# Side-chain swaps in a minibinder against a UPF0235 protein

A proline, the second of two in a row, sat at the heart of a loop-rich site on the target, UPF0235 protein ENQ64_17640 from a Betaproteobacteria bacterium. Nothing was measured in a lab: both the structures and the outcomes came from computational prediction.

Target sequence: MTGEKTDSRTRAAADLPAWVSAVAAGTELALHIQPGARRSAVLGVHAGRLKVAIQSPPVEGRANGALVEFLAAALKVPRRQIALVAGERSRDKRVELRGVDPDTVARVLAPPDGTE

Starting binder, 93 residues: SEEELEELEEEIERDARRYTRMLKRFARMSKGERERERGRLFRSFKDLMKKMRAANAEEEEEEEDDEDFDYQGFFNRFLKEYLKEYGAGEEEQ

In silico complex, binder last:
């Protein structure tokens, strides 16, 4: 286990979409949120952020909760592993996914075109 | 412009906070009072939803069909769920 090149993880991180970053706790997402949507769904990429439509009413805090619920269901992880770390009051948010592999996140949340 | 979008987003945030306070107060009203206040609550809801959807359209071309968005239905479902969770009066039994 020691003395070998573990660069494969680093290289995998370097090949990740712009909206996925490896961090010490796991994975960090850069998101652009469109609240008030008819359905929650990944829509594509917007200025280097993963664009996500979120079905939520215009109530303070509900969009953030709906986002966390959407991610938890999509990634199949408990809500407690998901933390909003920036952009609480902004459409541009950053979310930390504790204990979740960046490669897994990139595959699961890939936009519908499948090759991002 | 970016400045106009920022102003709109700030207005949305402020209105959402105010609407949330209205909603919390509404949940503590008696049923009779709620019947009188429901129209005002819905109008505030709809107004705010329209602003949010307009901000989405400003960022890119319109994605949602404005004419077919069921503001009333969405409001009714949301309000029912909200009152179940936060309504001070008994909901059942």
């Amino acid at each position: 286990m020691t003395g070998e090149k573990t660069d494969s993880r680093t290289r995998a991180a370097a090949d990740l979409p712009a909206w996925v970053s490896a961090v010490a706790a796991g994975t960090e997402l850069a998101l652009h949120i469109q609240p008030g949507a008819r359905r929650s769904a990944v829509l594509g990429v917007h200025a280097g952020r993963l664009k996500v439509a979120i079905q939520s009413p215009p109530v303070e805090g509900r969009a953030n909760g709906a986002l966390v619920e959407f991610l938890a269901a999509a990634l199949k992880v408990p809500r407690r592993q998901i933390a909003l770390v920036a952009g609480e009051r902004s459409r541009d948010k950053r979310v930390e996914l504790r204990g979740v592999d960046p490669d897994t996140v990139a595959r699961v949340l890939a936009p519908p075109d499948g090759t991002e | 412009s970016e400045e106009e979008l920022e102003e709109l987003e700030e207005e949305i945030e402020r209105d959402a906070r105010r609407y949330t306070r209205m909603l919390k107060r509404f949940a503590r009203m008696s049923k009779g009072e709620r019947e009188r206040e429901r129209g005002r609550l819905f109008r505030s809801f709809k107004d705010l939803m329209k602003k949010m959807r307009a901000a989405n359209a400003e960022e890119e071309e319109e994605e949602e069909d404005d004419e077919d968005f069921d503001y009333q239905g969405f409001f009714n479902r949301f309000l029912k769920e909200y009152l179940k969770e936060y309504g001070a009066g008994e909901e059942e039994q």

That proline was target P58. Three binder helices gathered around it and its neighbours P57 and V59, while acidic binder side chains paired with target K51, R89 and R91. Each variant was built on the best design so far, called the reference, and compared with it.

1. E13S and D68N removed two negative charges. In helix 1, E13 had formed a salt bridge with target R89, and the backbone of loop residue D68 had hydrogen-bonded to target R38. The pair was predicted to be harmless but no help, so the reference stood. Neither new residue kept a steady contact, and binder E60 lost its hydrogen bond to target Q34. These polar links probably contributed little, perhaps because water competed for them.

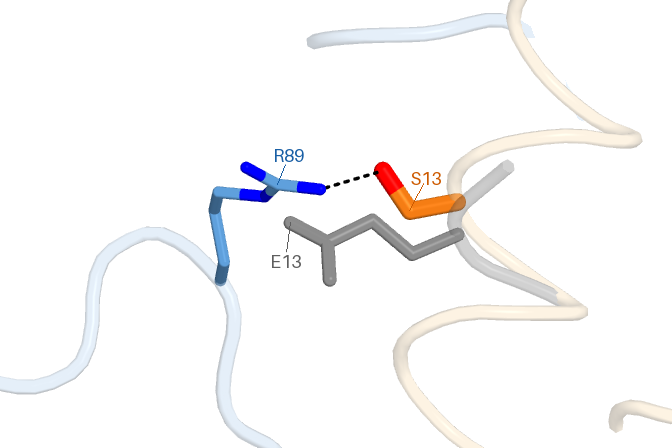
The E13S swap beside target R89, with the old side chain in gray, the new one in orange and the target in blue. Only one of the repeated predictions is pictured each time, with dashes for its possible hydrogen bonds; a bond that most other predictions lack is treated as absent in the text.

2. R17K in helix 1 came with F78I in helix 3. R17 had made a salt bridge to target E60, near the like charge of target R89, and F78 had rested on target P57 and V59. This variant ranked far worse and was dropped. It could not be placed on the target with confidence. Isoleucine lacks the flat ring that suits a proline, a plausible cause, though the lysine may also have mattered.

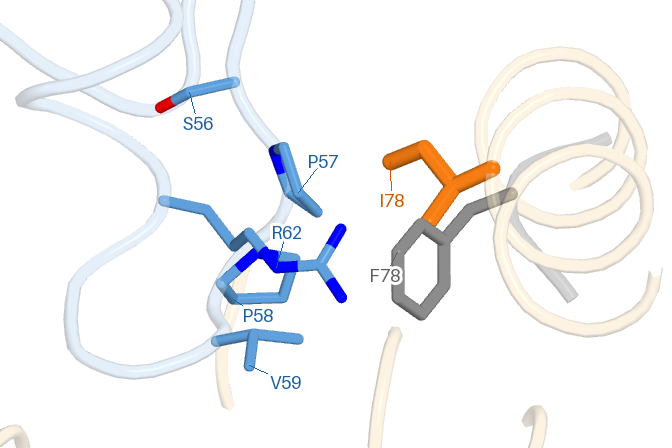
F78I with target S56, P57, P58, V59 and R62.

3. N56H in helix 2 was paired with D65N in a loop. N56 had lain against target Q34 and hydrogen-bonded to target R91 and the P35 backbone, whereas D65 had no lasting contact. The swaps were expected to hurt badly and were discarded. No reliable binding arrangement emerged. Suspicion fell mainly on position 56, where a histidine ring might not reproduce the small amide's hydrogen bonds.

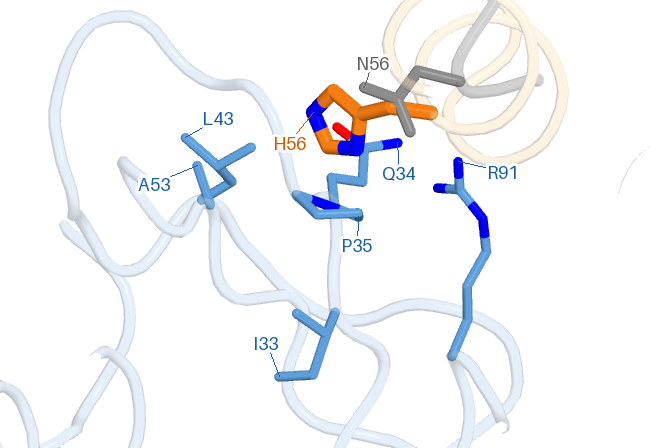
N56H among target residues including Q34, P35 and R91.

4. L23F enlarged a helix 1 residue that had only grazed target V59, and F78I again replaced the ring lying on target P57 and V59. The result was predicted to bind much more weakly, leaving the reference in place. Its position on the target was uncertain. Two poor variants now shared F78I, which suggested that the ring mattered, although that swap was never made alone.

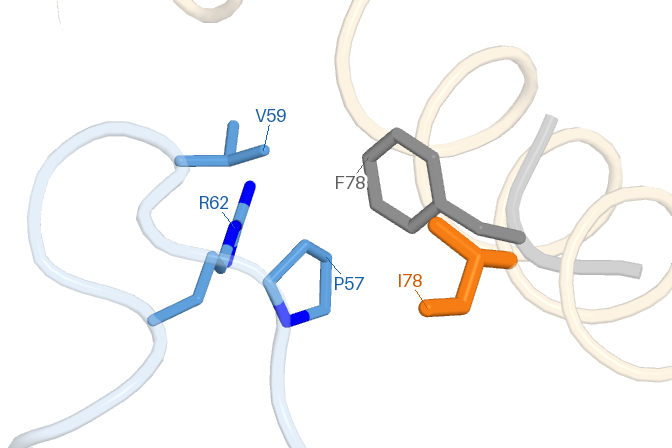
F78I with target P57, V59 and R62.

5. N56Q, on its own, added one methylene to the amide side chain that had met target Q34, P35 and R91. It was predicted to be very harmful and was not kept. There was no trustworthy complex to inspect, but here the effect belonged to a single swap. Since glutamine offers the same hydrogen-bonding group, the likely problem was reach: a longer side chain could overshoot the target backbone.

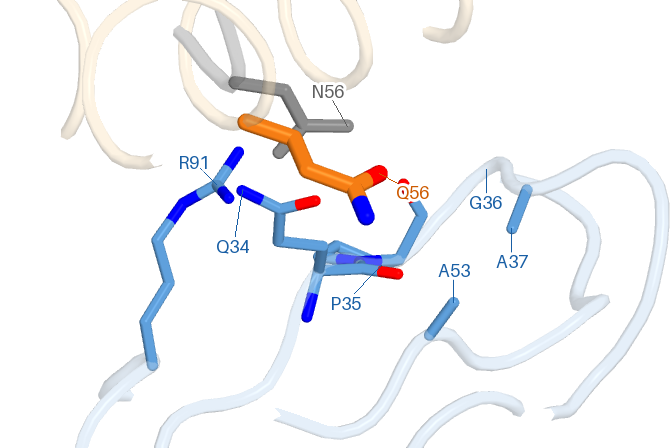
N56Q near target Q34, P35, G36 and R91.

6. M52Q put an amide in place of a helix 2 methionine that had touched target P35 and P58, with a backbone hydrogen bond to target R91. The variant was predicted to bind much more tightly and became the reference. Q52 still touched both prolines, though without that bond. Binder M49 reached target P57 and binder E59 gained a hydrogen bond to target Q34, while the bridge from E13 to target R89 disappeared. A polar tip may suit the nearby loop backbone better, but the contacts did not clearly explain so large a gain.

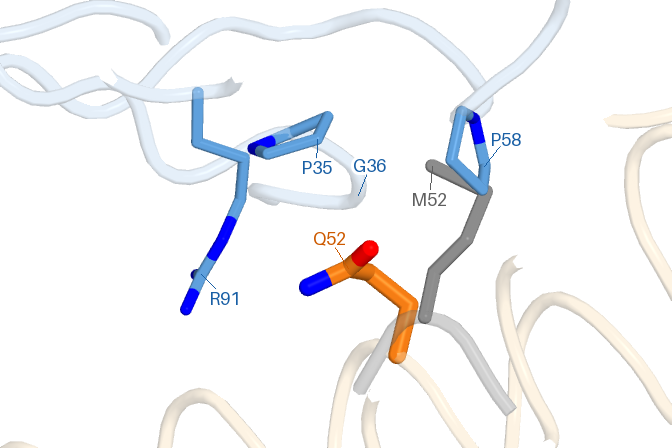
M52Q with target P35, G36, P58 and R91.

7. F45L and M49Q altered two hydrophobic residues of helix 2. Both had leaned on target P57, and M49 also on target G36. Together they ranked far worse, and neither was retained. L45 only brushed target P57 and V59. Q49 hydrogen-bonded to the backbone of target G36, but binder R53 lost its own bond there. The variant seemed to have given up nonpolar cover of the proline merely to exchange one bond to that glycine for another.

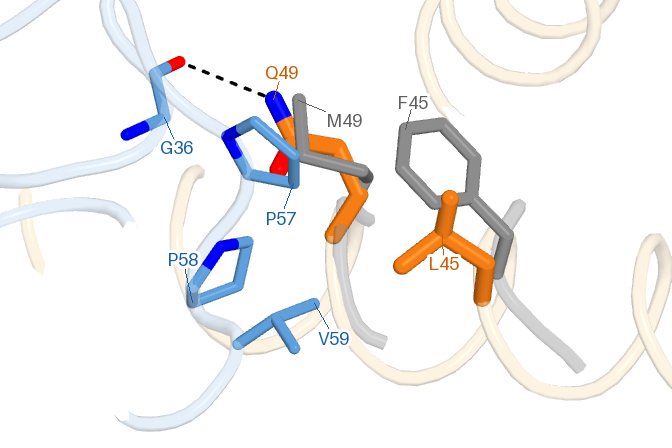
F45L and M49Q with target G36, P57, P58 and V59.

8. D68Y and F69R changed adjacent loop residues that had both held target R38, D68 by a backbone hydrogen bond and F69 by lying against it. A much weaker binder was expected, so the reference stayed. Neither replacement held on to the target, and the binder shifted, with Q52 losing target P58. Repulsion between the new arginine and target R38 was one possible cause, inseparable here from the tyrosine's effect.

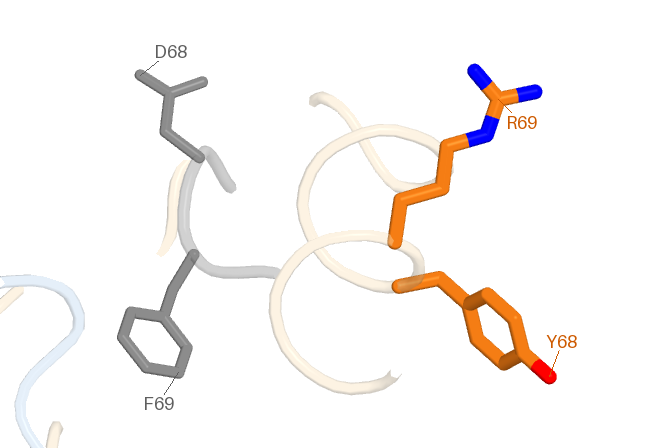
The D68Y and F69R swaps in the binder.

9. N56K was combined with E81D in helix 3. N56 had contacted target Q34 and hydrogen-bonded to the target P35 backbone, while E81 had just skimmed target R62. The combination was expected to hurt severely and was set aside. The prediction gave no dependable placement. As with the earlier swaps at 56, extra length probably interfered, and lysine would also bring a positive charge near target R91.

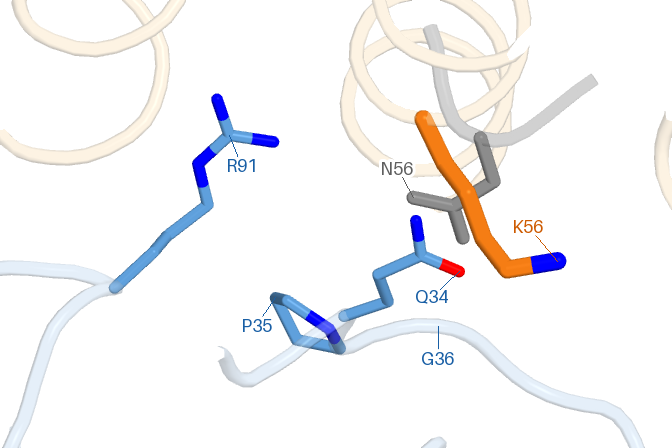
N56K with target Q34, P35, G36 and R91.

10. E9L replaced a helix 1 glutamate that had formed a salt bridge with target R91, and F69W enlarged the ring beside target R38. This variant ranked worse and was not adopted. L9 lay against target R91 and W69 still met target R38, but binder R53 lost its hydrogen bond to target G36. Either the missing charge pair or the bulkier ring could have been responsible.

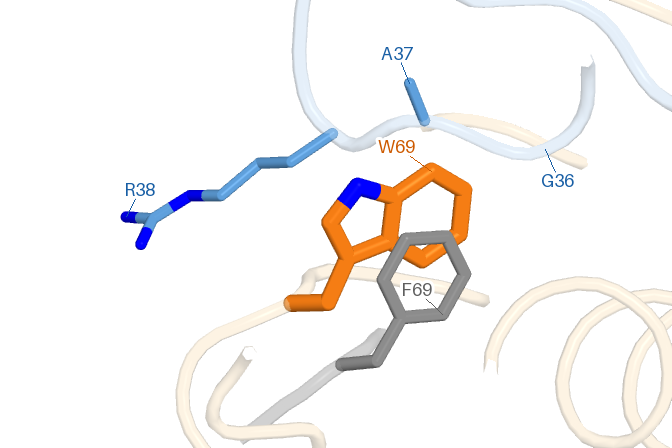
F69W with target G36, A37 and R38.

11. F74H and F78V replaced two phenylalanines of helix 3. F74 had covered target Q55, S56 and P57, and F78 had met target P57 and R62. Binding was predicted to be far weaker, and the reference was unchanged. The binder found no convincing position. A more polar ring and a small branched side chain probably made a poor substitute for the broad nonpolar surface around target P57.

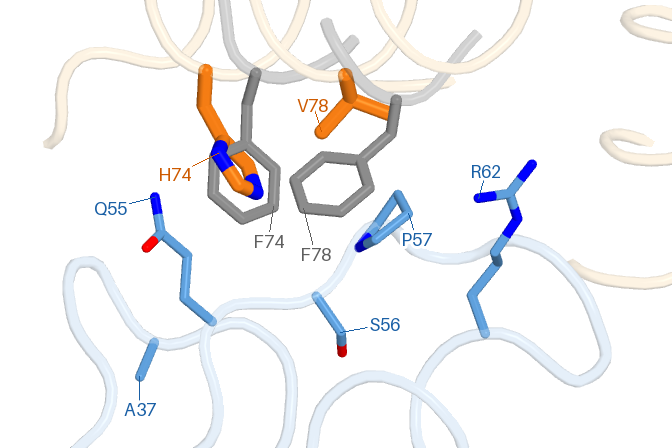
F74H and F78V near target Q55, S56, P57 and R62.

12. A16M lengthened a helix 1 residue that had scarcely reached target P58, while F69G removed the side chain resting on target R38. The pair was predicted to be harmful and was left behind. M16 settled against target P58, but G69 made no stable contact, and binder E59 lost its polar links to target H32, Q34 and R91. Losing the ring and loosening the loop may have outweighed the new contact.

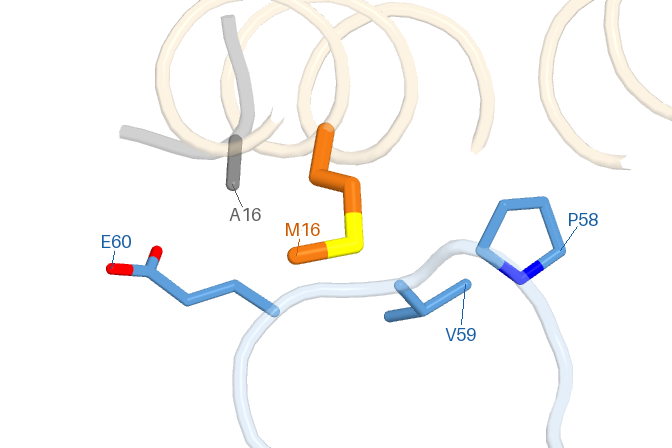
A16M with target P58, V59 and E60.

13. A16E and L48A enlarged one side chain and trimmed another. A16 had been at the fringe of target P58, and L48 in helix 2 had pressed against it. The variant ranked better, and both swaps passed into the reference. E16 and A48 each touched that proline. Binder R17, Y19 and T20 gained contacts with target E60, P58 and V59, respectively, while E9 lost its bridge to target R91. Redistributing bulk may have seated helix 1 better, though neither swap could be credited alone.

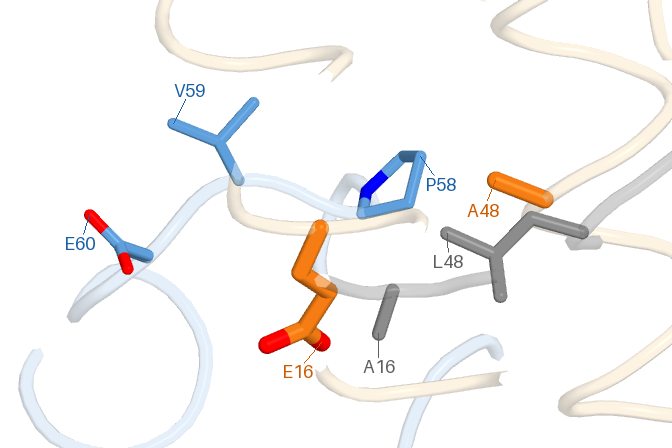
A16E and L48A with target P58, V59 and E60.

14. F69Y and F78W kept both positions aromatic but added size and polar groups. F69 had lain on target R38, and F78 on target P57 and V59. The design was expected to be a far weaker binder and went no further. Its binding geometry was unresolved. Position 78 may need phenylalanine's particular shape, since variants with smaller and larger residues had all fared poorly, each with a second swap present.

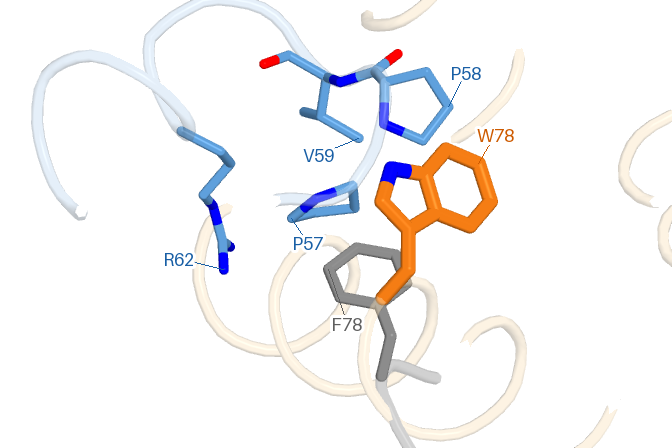
F78W with target P57, P58, V59 and R62.

15. E9L returned, this time with E37N in helix 2. Neither glutamate had a persistent target contact in the reference. These swaps were expected to help, and both were carried forward. L9 rested against target R91, N37 made no steady contact, and binder E85 lost a salt bridge to target R62. Leucine may suit the arginine's hydrocarbon stem. Unlike in variant 10, there was no bridge at position 9 to sacrifice and F69 was intact, although E37N could also have contributed.

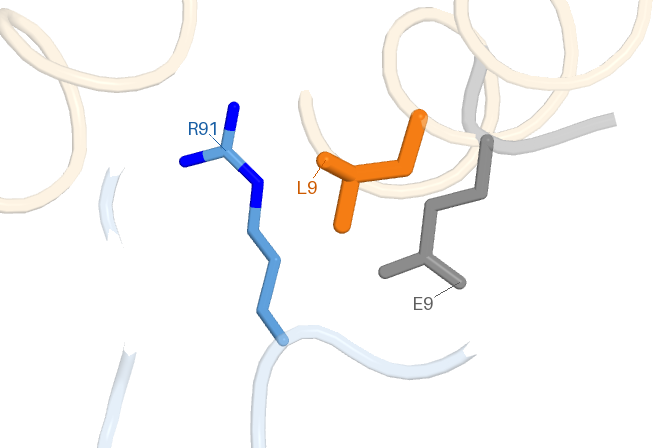
E9L beside target R91.

16. L23V shortened a helix 1 residue that now touched target V59, and E58M changed a helix 2 residue with no regular target partner. The variant ranked about level with the reference, which was retained. Neither V23 nor M58 engaged the target, suggesting that the leucine's contact was a minor part of the interface.

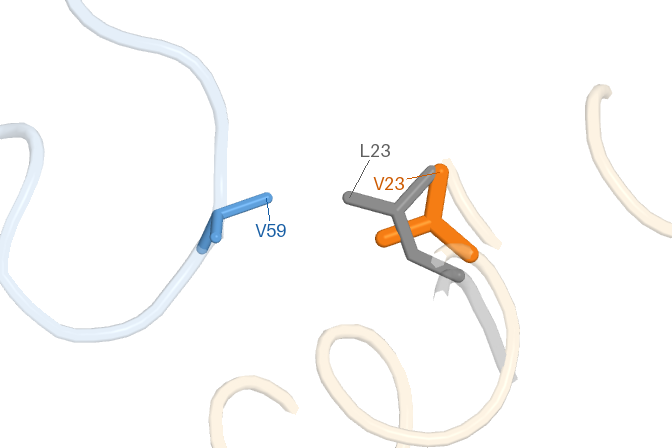
L23V beside target V59.

17. M22E put a charge on helix 1, where the methionine had made no sustained target contact. Predicted binding was essentially unchanged, and the swap was not taken up. E22 also stayed off the interface, though binder F78 picked up a contact with target R62. The position probably lay too far from the target to matter much.

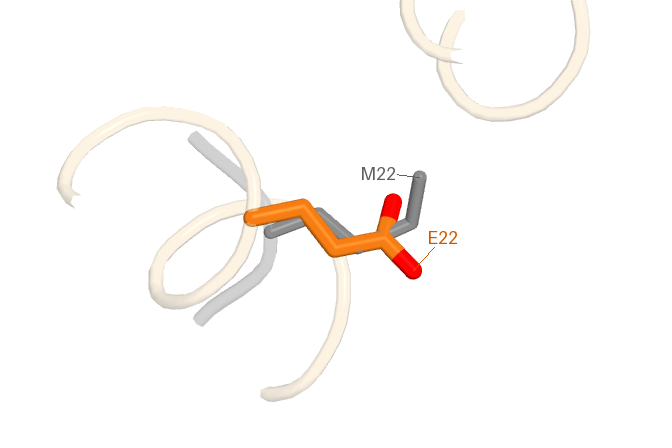
The M22E swap in the binder.

The best design was variant 15, carrying E9L, A16E, E37N, L48A and M52Q. It ranked far better than the start, and its interface was predicted with confidence.

Final binder: SEEELEELLEEIERDERRYTRMLKRFARMSKGERERNRGRLFRSFKDAMKKQRAANAEEEEEEEDDEDFDYQGFFNRFLKEYLKEYGAGEEEQ

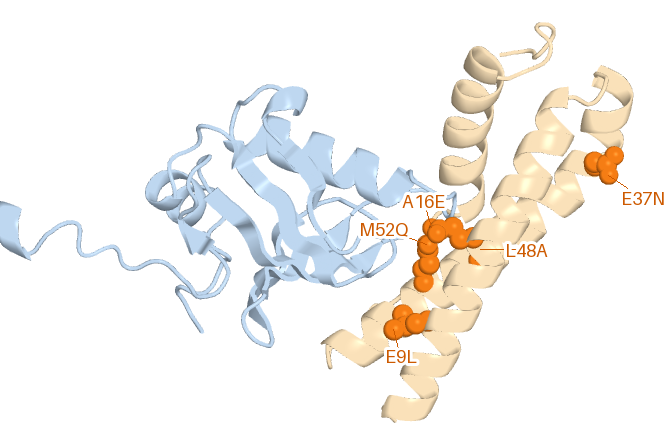
The whole final complex, with the target in pale blue, the binder in pale orange and the side chains that differ from the start as orange spheres.

The predictions favored a close, largely nonpolar fit around target P57, P58 and V59, supplied by binder Y19, F45, M49, F74 and F78, with T20 hydrogen-bonding to the backbone of target E60. Around target P58, they preferred glutamine to methionine at binder position 52, and glutamate at 16 together with alanine at 48. Beside target Q34 and P35, they favored the short amide of N56. At the edges, the preferred design laid F69 on target R38 and L9 on target R91, while binder E59 and E60 formed salt bridges with target R91 and K51.

The changes to avoid, by these predictions, were a longer side chain at 56 and, on the evidence of paired swaps only, replacing the phenylalanines at 69, 74 and 78 or thinning the hydrophobic cover from 45 and 49. The swaps tried at binder positions 13, 22 and 58, like L23V and D68N, appeared to be tolerated without benefit.